Changing a nanobody against a YhcH/YjgK/YiaL family protein

The target was a YhcH/YjgK/YiaL family protein from Enterobacterales: LHTQPPDALRPEVHRQNVDVQFLVSGTELIGVAADSGDNVVHQELLAQRDILFYQDVADESWLTMQPGNFAVFFPQDVHRTACINQRPSEIRKVVVKIPLASFSA

The starting nanobody, numbered sequentially along its chain: QVQLVETGGGLVQPGGSLKLSCAASGSISDFLVVGWYRQAPGKQRELVATMSDYGSIYSEDSVKGRFTISRDNAKNTVYLQMNSLKPEDTAVYYCNALLDPDTGLQYWGQGTQVTVSS

In silico complex, binder last:
């Protein structure tokens, strides 16, 4: 996976899963914001892949990810992953989706 | 499953032009980012030019002003117009479609050879 300019990527949320991401190699920036409920939907894929893409999001904070770092995104955490850190980079990451239902059982 | 097929490669003289095409089996308007990458012998694959689903373009510095990415959504085809070609542009050129940067869901074509030589 190659990183892209932040303005080429869309912020996203997951409604049924917690998203755990571990960076194995490369570097990326991740934009993060609380889901305000006011964001304009770009593409809705909740039934298919548990993804909602927004057109954009206000007030992003930026995580600089290095190998060995991990991040956890709950359903209210909007995230824009695979953003270029200074120059394009090939990244390898492990993504684990943890169903919210597993916390209730 | 999306298939990407590149065409338009070949042998060209320095200063010449080529236009690469990438035909997709699905609708390219559903891809977040489409683009062209190249790999020269003994080197890593590198980004050449990409286009977002709303038309924002990113190009590697060494090809800016010479290479132009475009697309035709009706034909499900992505193009790379290459002008003022140099011997260092010699590589296999690959088309890529990115659907989900979170999981890395993407598709690659098999590549088309571009050779710039006198």
């Amino acid at each position: 996976l190659h990183t892209q300019p932040p303005d080429a990527l869309r912020p996203e949320v997951h409604r049924q899963n917690v998203d755990v991401q571990f960076l194995v190699s490369g570097t990326e920036l991740i934009g993060v914001a609380a889901d305000s409920g006011d964001n304009v939907v770009h593409q809705e894929l909740l039934a298919q892949r548990d993804i909602l893409f927004y057109q954009d999001v206000a007030d992003e904070s930026w995580l600089t990810m290095q190998p060995g770092n991990f991040a956890v995104f709950f359903p209210q955490d909007v995230h824009r992953t695979a953003c270029i850190n200074q120059r394009p980079s090939e990244i390898r990451k492990v993504v684990v989706k943890i169903p919210l239902a597993s916390f209730s059982a | 499953q999306v298939q990407l097929v590149e065409t338009g490669g070949g042998l060209v003289q320095p200063g010449g032009s080529l236009k690469l095409s990438c035909a997709a089996s699905g609708s390219i308007s559903d891809f977040l980012v489409v683009g062209w990458y190249r790999q020269a012998p003994g080197k890593q694959r590198e980004l050449v030019a990409t286009m977002s689903d709303y038309g924002s373009i990113y190009s590697e510095d060494s090809v800016k002003g010479r290479f132009t990415i475009s697309r035709d959504n009706a034909k499900n085809t992505v193009y790379l117009q290459m002008n003022s070609l140099k011997p260092e542009d010699t590589a296999v050129y690959y088309c890529n479609a990115l659907l989900d940067p979170d999981t890395g869901l993407q598709y690659w074509g098999q590549g088309t050879q571009v050779t710039v030589s006198s």

All structures and binding effects described here were predicted by computation, not measured.

The first mutant combined S52R in CDR2 with D100E and P101V in CDR3. S52 had rested against target A8, D100 lay near the like-charged target E12, and P101 touched target L9 while its backbone hydrogen-bonded to target K93. The mutant scored far below the starting design. It could not be placed reliably on the target, so no individual change could be blamed.

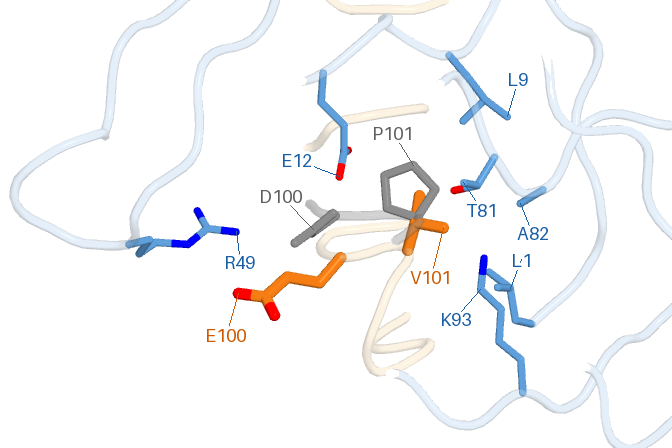
P101V and D100E near target L9, E12 and K93, with old side chains gray, new ones orange and target residues blue. Here and below, any dashes link polar atoms that lie close in one sampled model; only those that persist from model to model count as bonds in the text.

L32M changed a CDR1 leucine that leaned on target R10. Predicted affinity rose, and this became the current lead. Methionine reached target L9 and F53 as well as R10, and binder L99 picked up target R49. The longer, unbranched side chain probably fitted this partly hydrophobic patch better.

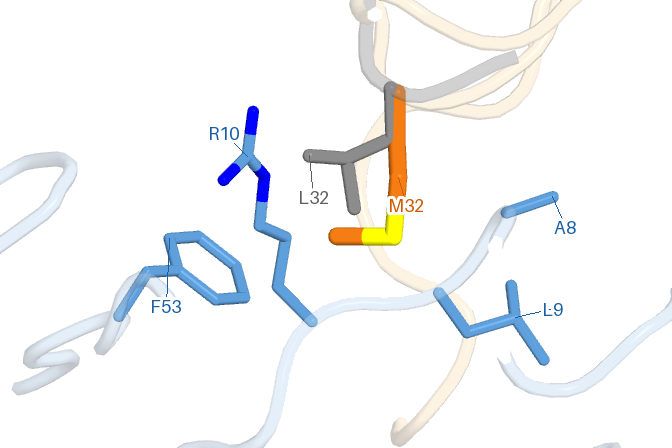
L32M beside target L9, R10 and F53.

Y58L replaced a CDR2 tyrosine lying across target P5, I84 and P88. The change was predicted to be tolerated, with no gain, and the lead stayed. Leucine kept only P5, and framework hydrogen bonds to target H2 and Q4 disappeared. Apparently the aromatic ring was dispensable.

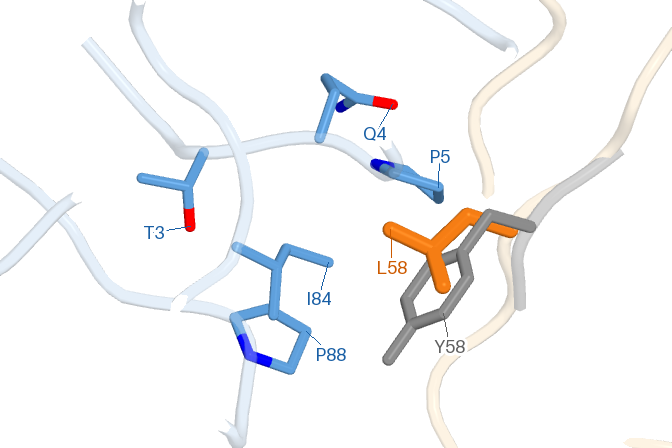
Y58L beside target P5, I84 and P88.

S56I altered a CDR2 serine that only grazed target D7 and A8. Predicted affinity hardly moved, and the change was not kept. Isoleucine settled against both residues, but binder M32 lost target R10, which may have cancelled any benefit.

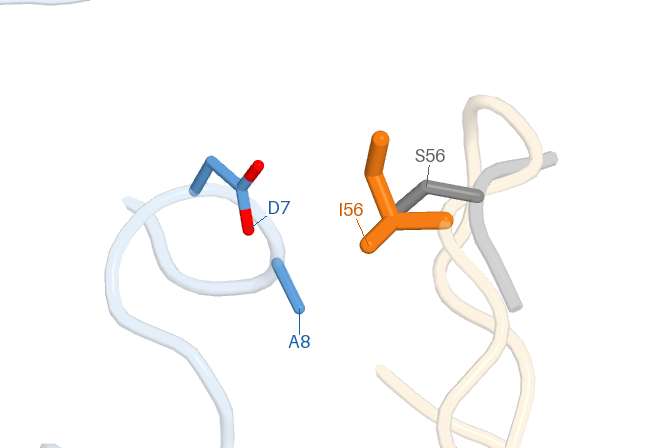
S56I beside target D7 and A8.

Next came M32L, S56K and T103I together. M32 had covered target L9, R10 and F53, S56 skimmed target D7 and A8, and T103 in CDR3 skimmed target V95 and K97. This mutant scored level with the lead, which was retained. K56 made a salt bridge to target D7, while L32 and I103 made only faint contact and several CDR3 interactions lapsed. The salt bridge may have offset the loss of methionine.

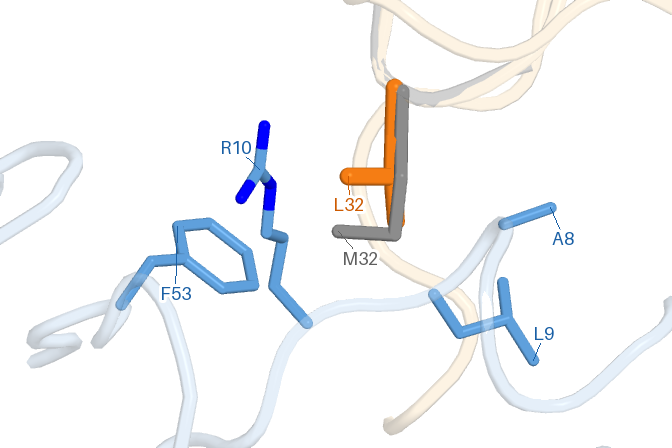
M32L beside target A8, L9, R10 and F53.

S56I and Y58L then returned alongside L105F. The serine had been at the edge of target D7 and A8, the tyrosine on target P5, I84 and P88, and L105 in CDR3 just within reach of target R49. The combination was predicted to bind more tightly, and all three changes entered the current lead. I56 sat on D7 and A8, L58 on P5 and P88, and F105 against R49. Elsewhere, binder L47, D100 and T103 gained target H2, I51 and V95, respectively. Aromatic rings pair well with arginine, and the CDR2 changes had each been neutral, but L105F was never tested alone, so the credit belonged to the set.

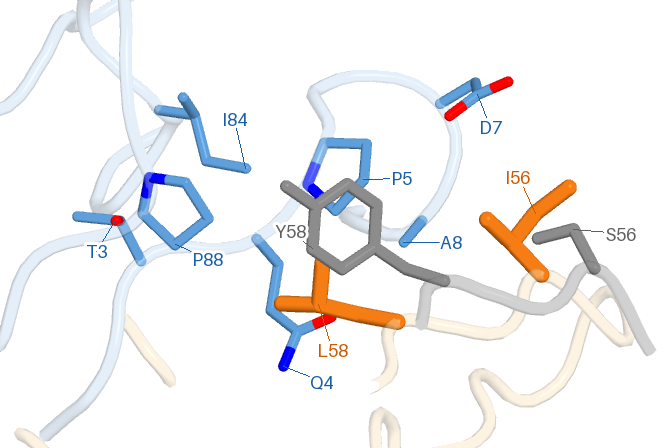
Y58L and S56I near target P5, D7, A8 and P88.

L58I swapped the leucine on target P5 and P88 for its isomer. The predicted effect was negative, and leucine stayed. Isoleucine touched target Q4 and P5 but not P88. Since tyrosine and leucine had both served here, branching close to the backbone may have been the difficulty.

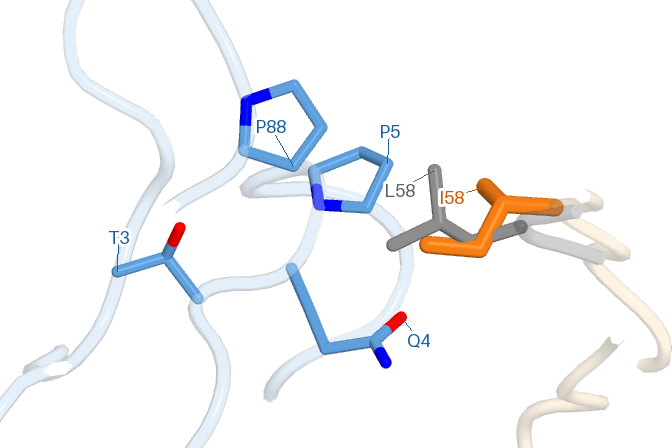
L58I beside target Q4, P5 and P88.

F105Y added a hydroxyl to the ring resting on target R49. Predicted binding was essentially unchanged, so phenylalanine remained. Tyrosine held the same contact, although binder L99 and D100 let go of target R49 and I51. The hydroxyl seemed to offer nothing extra.

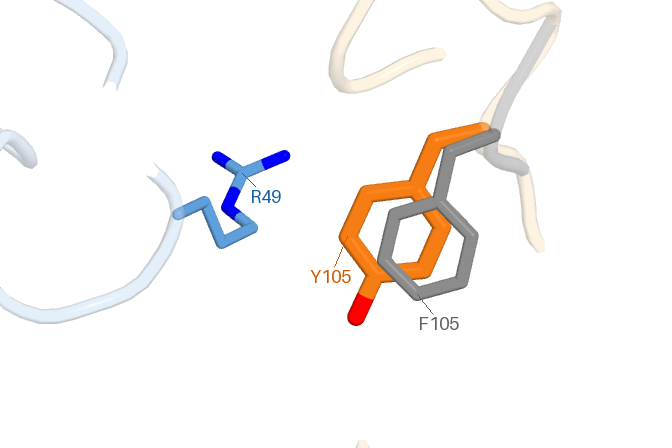
F105Y beside target R49.

L98F, L99D and P101K all fell in CDR3. L98 had touched target L1 and L99 target R49, while P101 met target L9 and made backbone hydrogen bonds to target T81 and K93. Predicted affinity fell steeply, and the set was dropped. No dependable complex emerged. Putting charges in place of nonpolar contacts, or losing the proline's rigidity, could have been responsible.

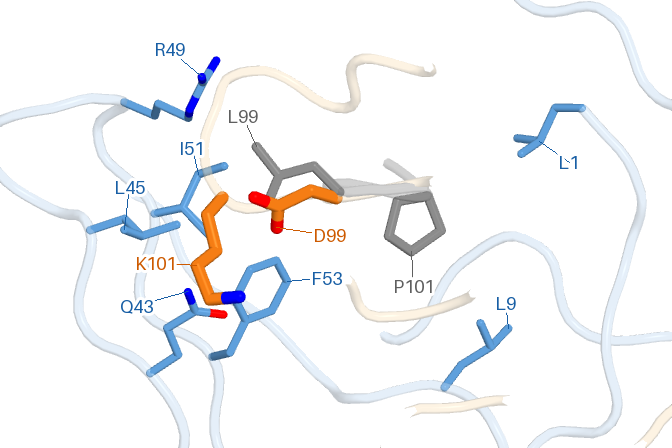
P101K and L99D, overlaid on the earlier design's pose, near target L9, L45 and R49.

Another mutant carried I56H, L58D and D102M. I56 had lain on target D7 and A8, and L58 on target P5 and P88. D102, in CDR3, hydrogen-bonded to target H14, Q21 and H79, formed a salt bridge with target K97, and bound target T81 and K93 through its backbone. The mutant scored far below the lead and was discarded. Its binding mode was too uncertain to read, though methionine could hardly have reproduced that polar network, and aspartate seemed ill suited to a proline surface.

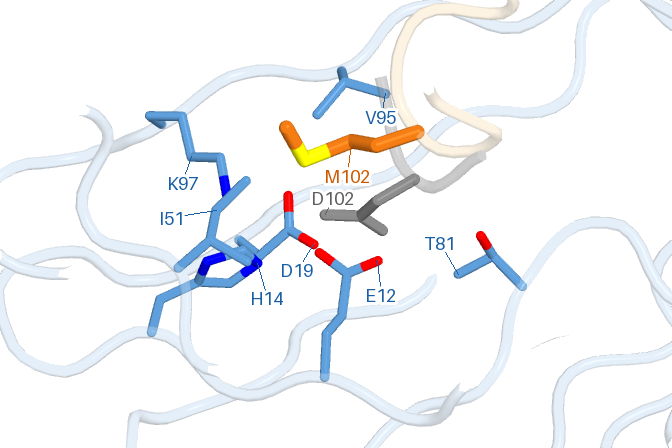
D102M among target E12, H14, D19 and K97.

L99E put an acid where leucine had leaned on target R49. It was predicted to bind more weakly, and the lead stood. Glutamate did form a salt bridge with R49, but binder D53, D100 and T103 lost target H42, I51 and V95, respectively. The ion pair probably did not repay the cost of desolvating it and disturbing other contacts.

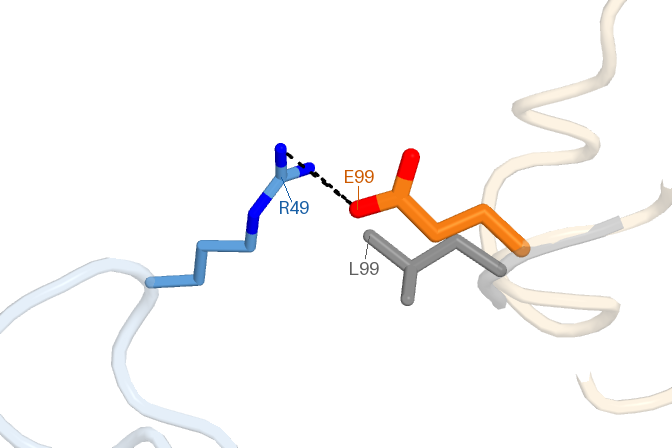
L99E beside target R49.

Y54W, I56L and P101V were tried together. Y54, in CDR2, had lain against target R10 and hydrogen-bonded to it and to the backbone of target Q55. I56 covered target D7 and A8, and P101 engaged target L9, T81 and K93. The predicted effect was strongly negative, and none was kept. W54 and L56 still touched the target, but Y54's hydrogen bonds were gone. V101 met only target A82, and both it and binder D102 lacked the backbone bonds to T81 and K93. That suggested the proline had shaped the loop, although the other changes may have contributed.

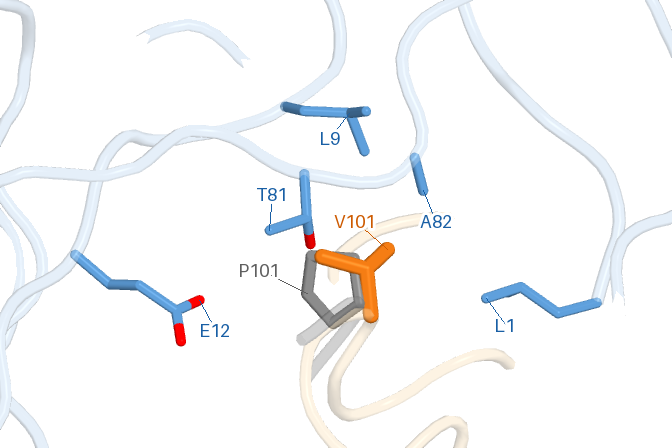
P101V near target L9, T81 and A82.

T50Q, L99V and P101W altered a CDR2 threonine hydrogen-bonded to target Q4, the leucine on target R49 and the proline on target L9. The trio was predicted to be severely damaging and was set aside. No trustworthy arrangement was found, leaving the cause open, but again a mutant without P101 had fared badly.

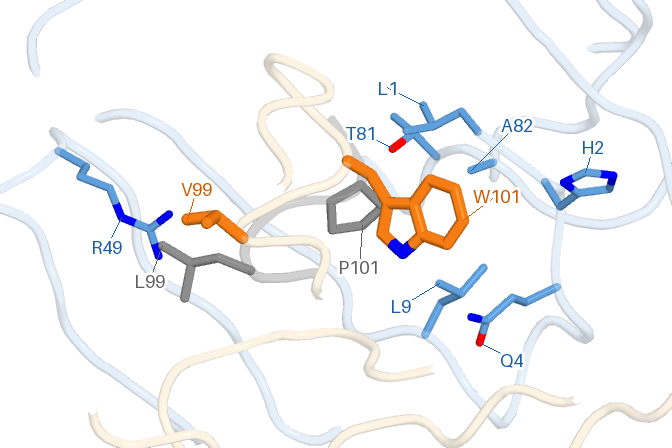
P101W and L99V near target L9, R49 and T81.

D102W, on its own, replaced the aspartate bonded to target H14, Q21, H79 and K97, which also sat close to the acidic target E12 and D19. Predicted affinity dropped sharply, so aspartate stayed. Tryptophan contacted target E12, H14, D19, I51 and K97 and hydrogen-bonded to D19, but the original hydrogen bonds and salt bridge vanished. That network was apparently worth much more than added bulk or relief from like charges.

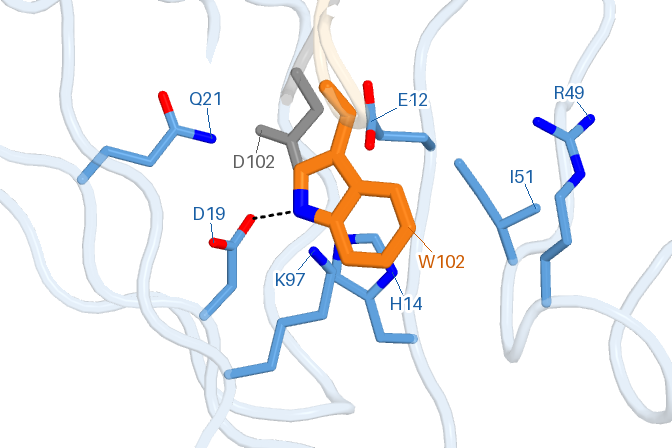
D102W among target E12, H14, D19, Q21 and K97.

I56K, L58Y and F105P changed the residues lying on target D7 and A8, on P5 and P88, and on R49, respectively. This mutant scored well below the lead, a large loss, and went no further. K56 formed a salt bridge with D7 and Y58 regained target I84, whereas P105 made no lasting contact. Lysine and tyrosine had both been accommodated earlier, making proline the likeliest culprit, through lost contact or a distorted CDR3.

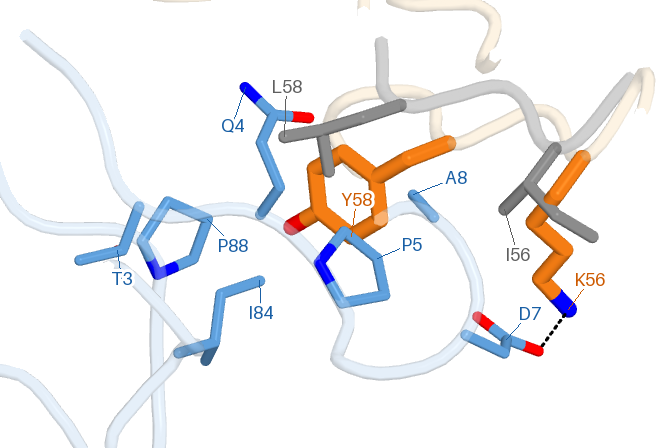
L58Y and I56K near target P5, D7, I84 and P88.

Y54R replaced the tyrosine that bonded to target R10 and the backbone of target Q55. The change was predicted to be advantageous and joined the current lead. Arginine still lay against R10, hydrogen-bonded to the backbones of target D7 and Q55, and added a salt bridge to target D56. These interactions presumably outweighed repulsion from target R10 and R80.

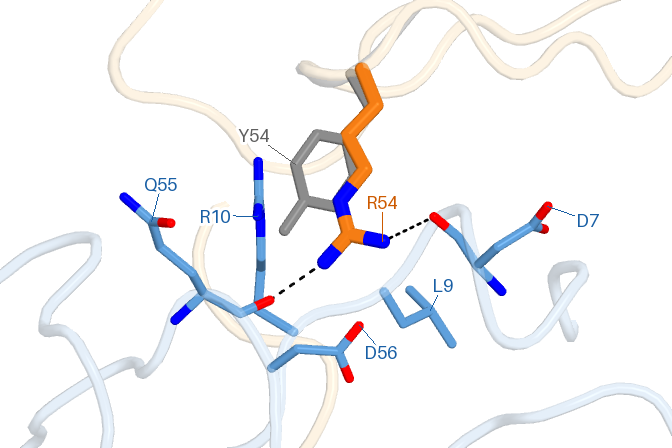
Y54R beside target D7, R10, Q55 and D56.

M32E, R54Q and I56Y replaced the methionine on target L9, R10 and F53, the arginine paired with target D56, and the isoleucine on target P5, D7 and A8. The mutant was predicted to bind more weakly, and the lead was unchanged. E32 hydrogen-bonded to the R10 backbone but lost L9, Q54 kept the D7 backbone bond but lost Q55 and D56, and Y56 lost P5. Any of these losses could have mattered.

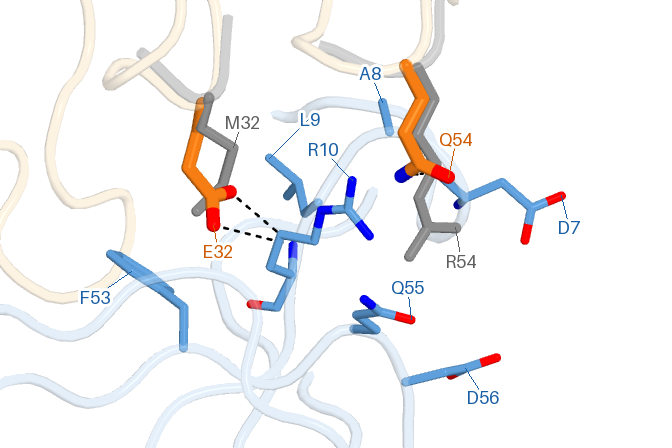
R54Q and M32E near target D7, L9, R10, F53 and D56.

The best design overall carried L32M, Y54R, S56I, Y58L and L105F. It scored far above the start, with a confidently predicted interface.

Its sequence was: QVQLVETGGGLVQPGGSLKLSCAASGSISDFMVVGWYRQAPGKQRELVATMSDRGIILSEDSVKGRFTISRDNAKNTVYLQMNSLKPEDTAVYYCNALLDPDTGFQYWGQGTQVTVSS

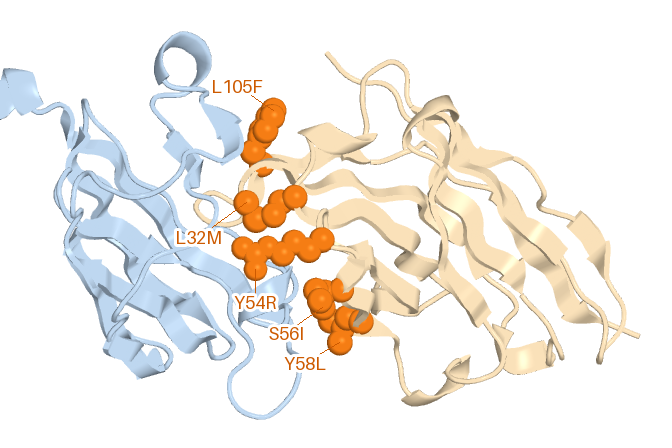
The final complex, with the target pale blue, the binder pale orange and side chains differing from the start as orange spheres.

For this target, the predictions favored a small acid at binder position 102, bonded to target H14, Q21 and K97. Proline just before it appeared to support backbone bonding to target K93, although it was never changed alone. They also favored methionine at binder 32 for target L9 and F53, and arginine at 54 to reach target D56 and nearby backbone carbonyls. Around target R49, they preferred leucine at binder 99 and an aromatic ring at 105. Binder 56 was fairly permissive, and 58 accepted leucine or tyrosine over target P5 and P88. The changes to avoid were bulky hydrophobic replacements for binder D102, an acid at 99, isoleucine at 58 and, less certainly, proline at 105 or any loss of P101.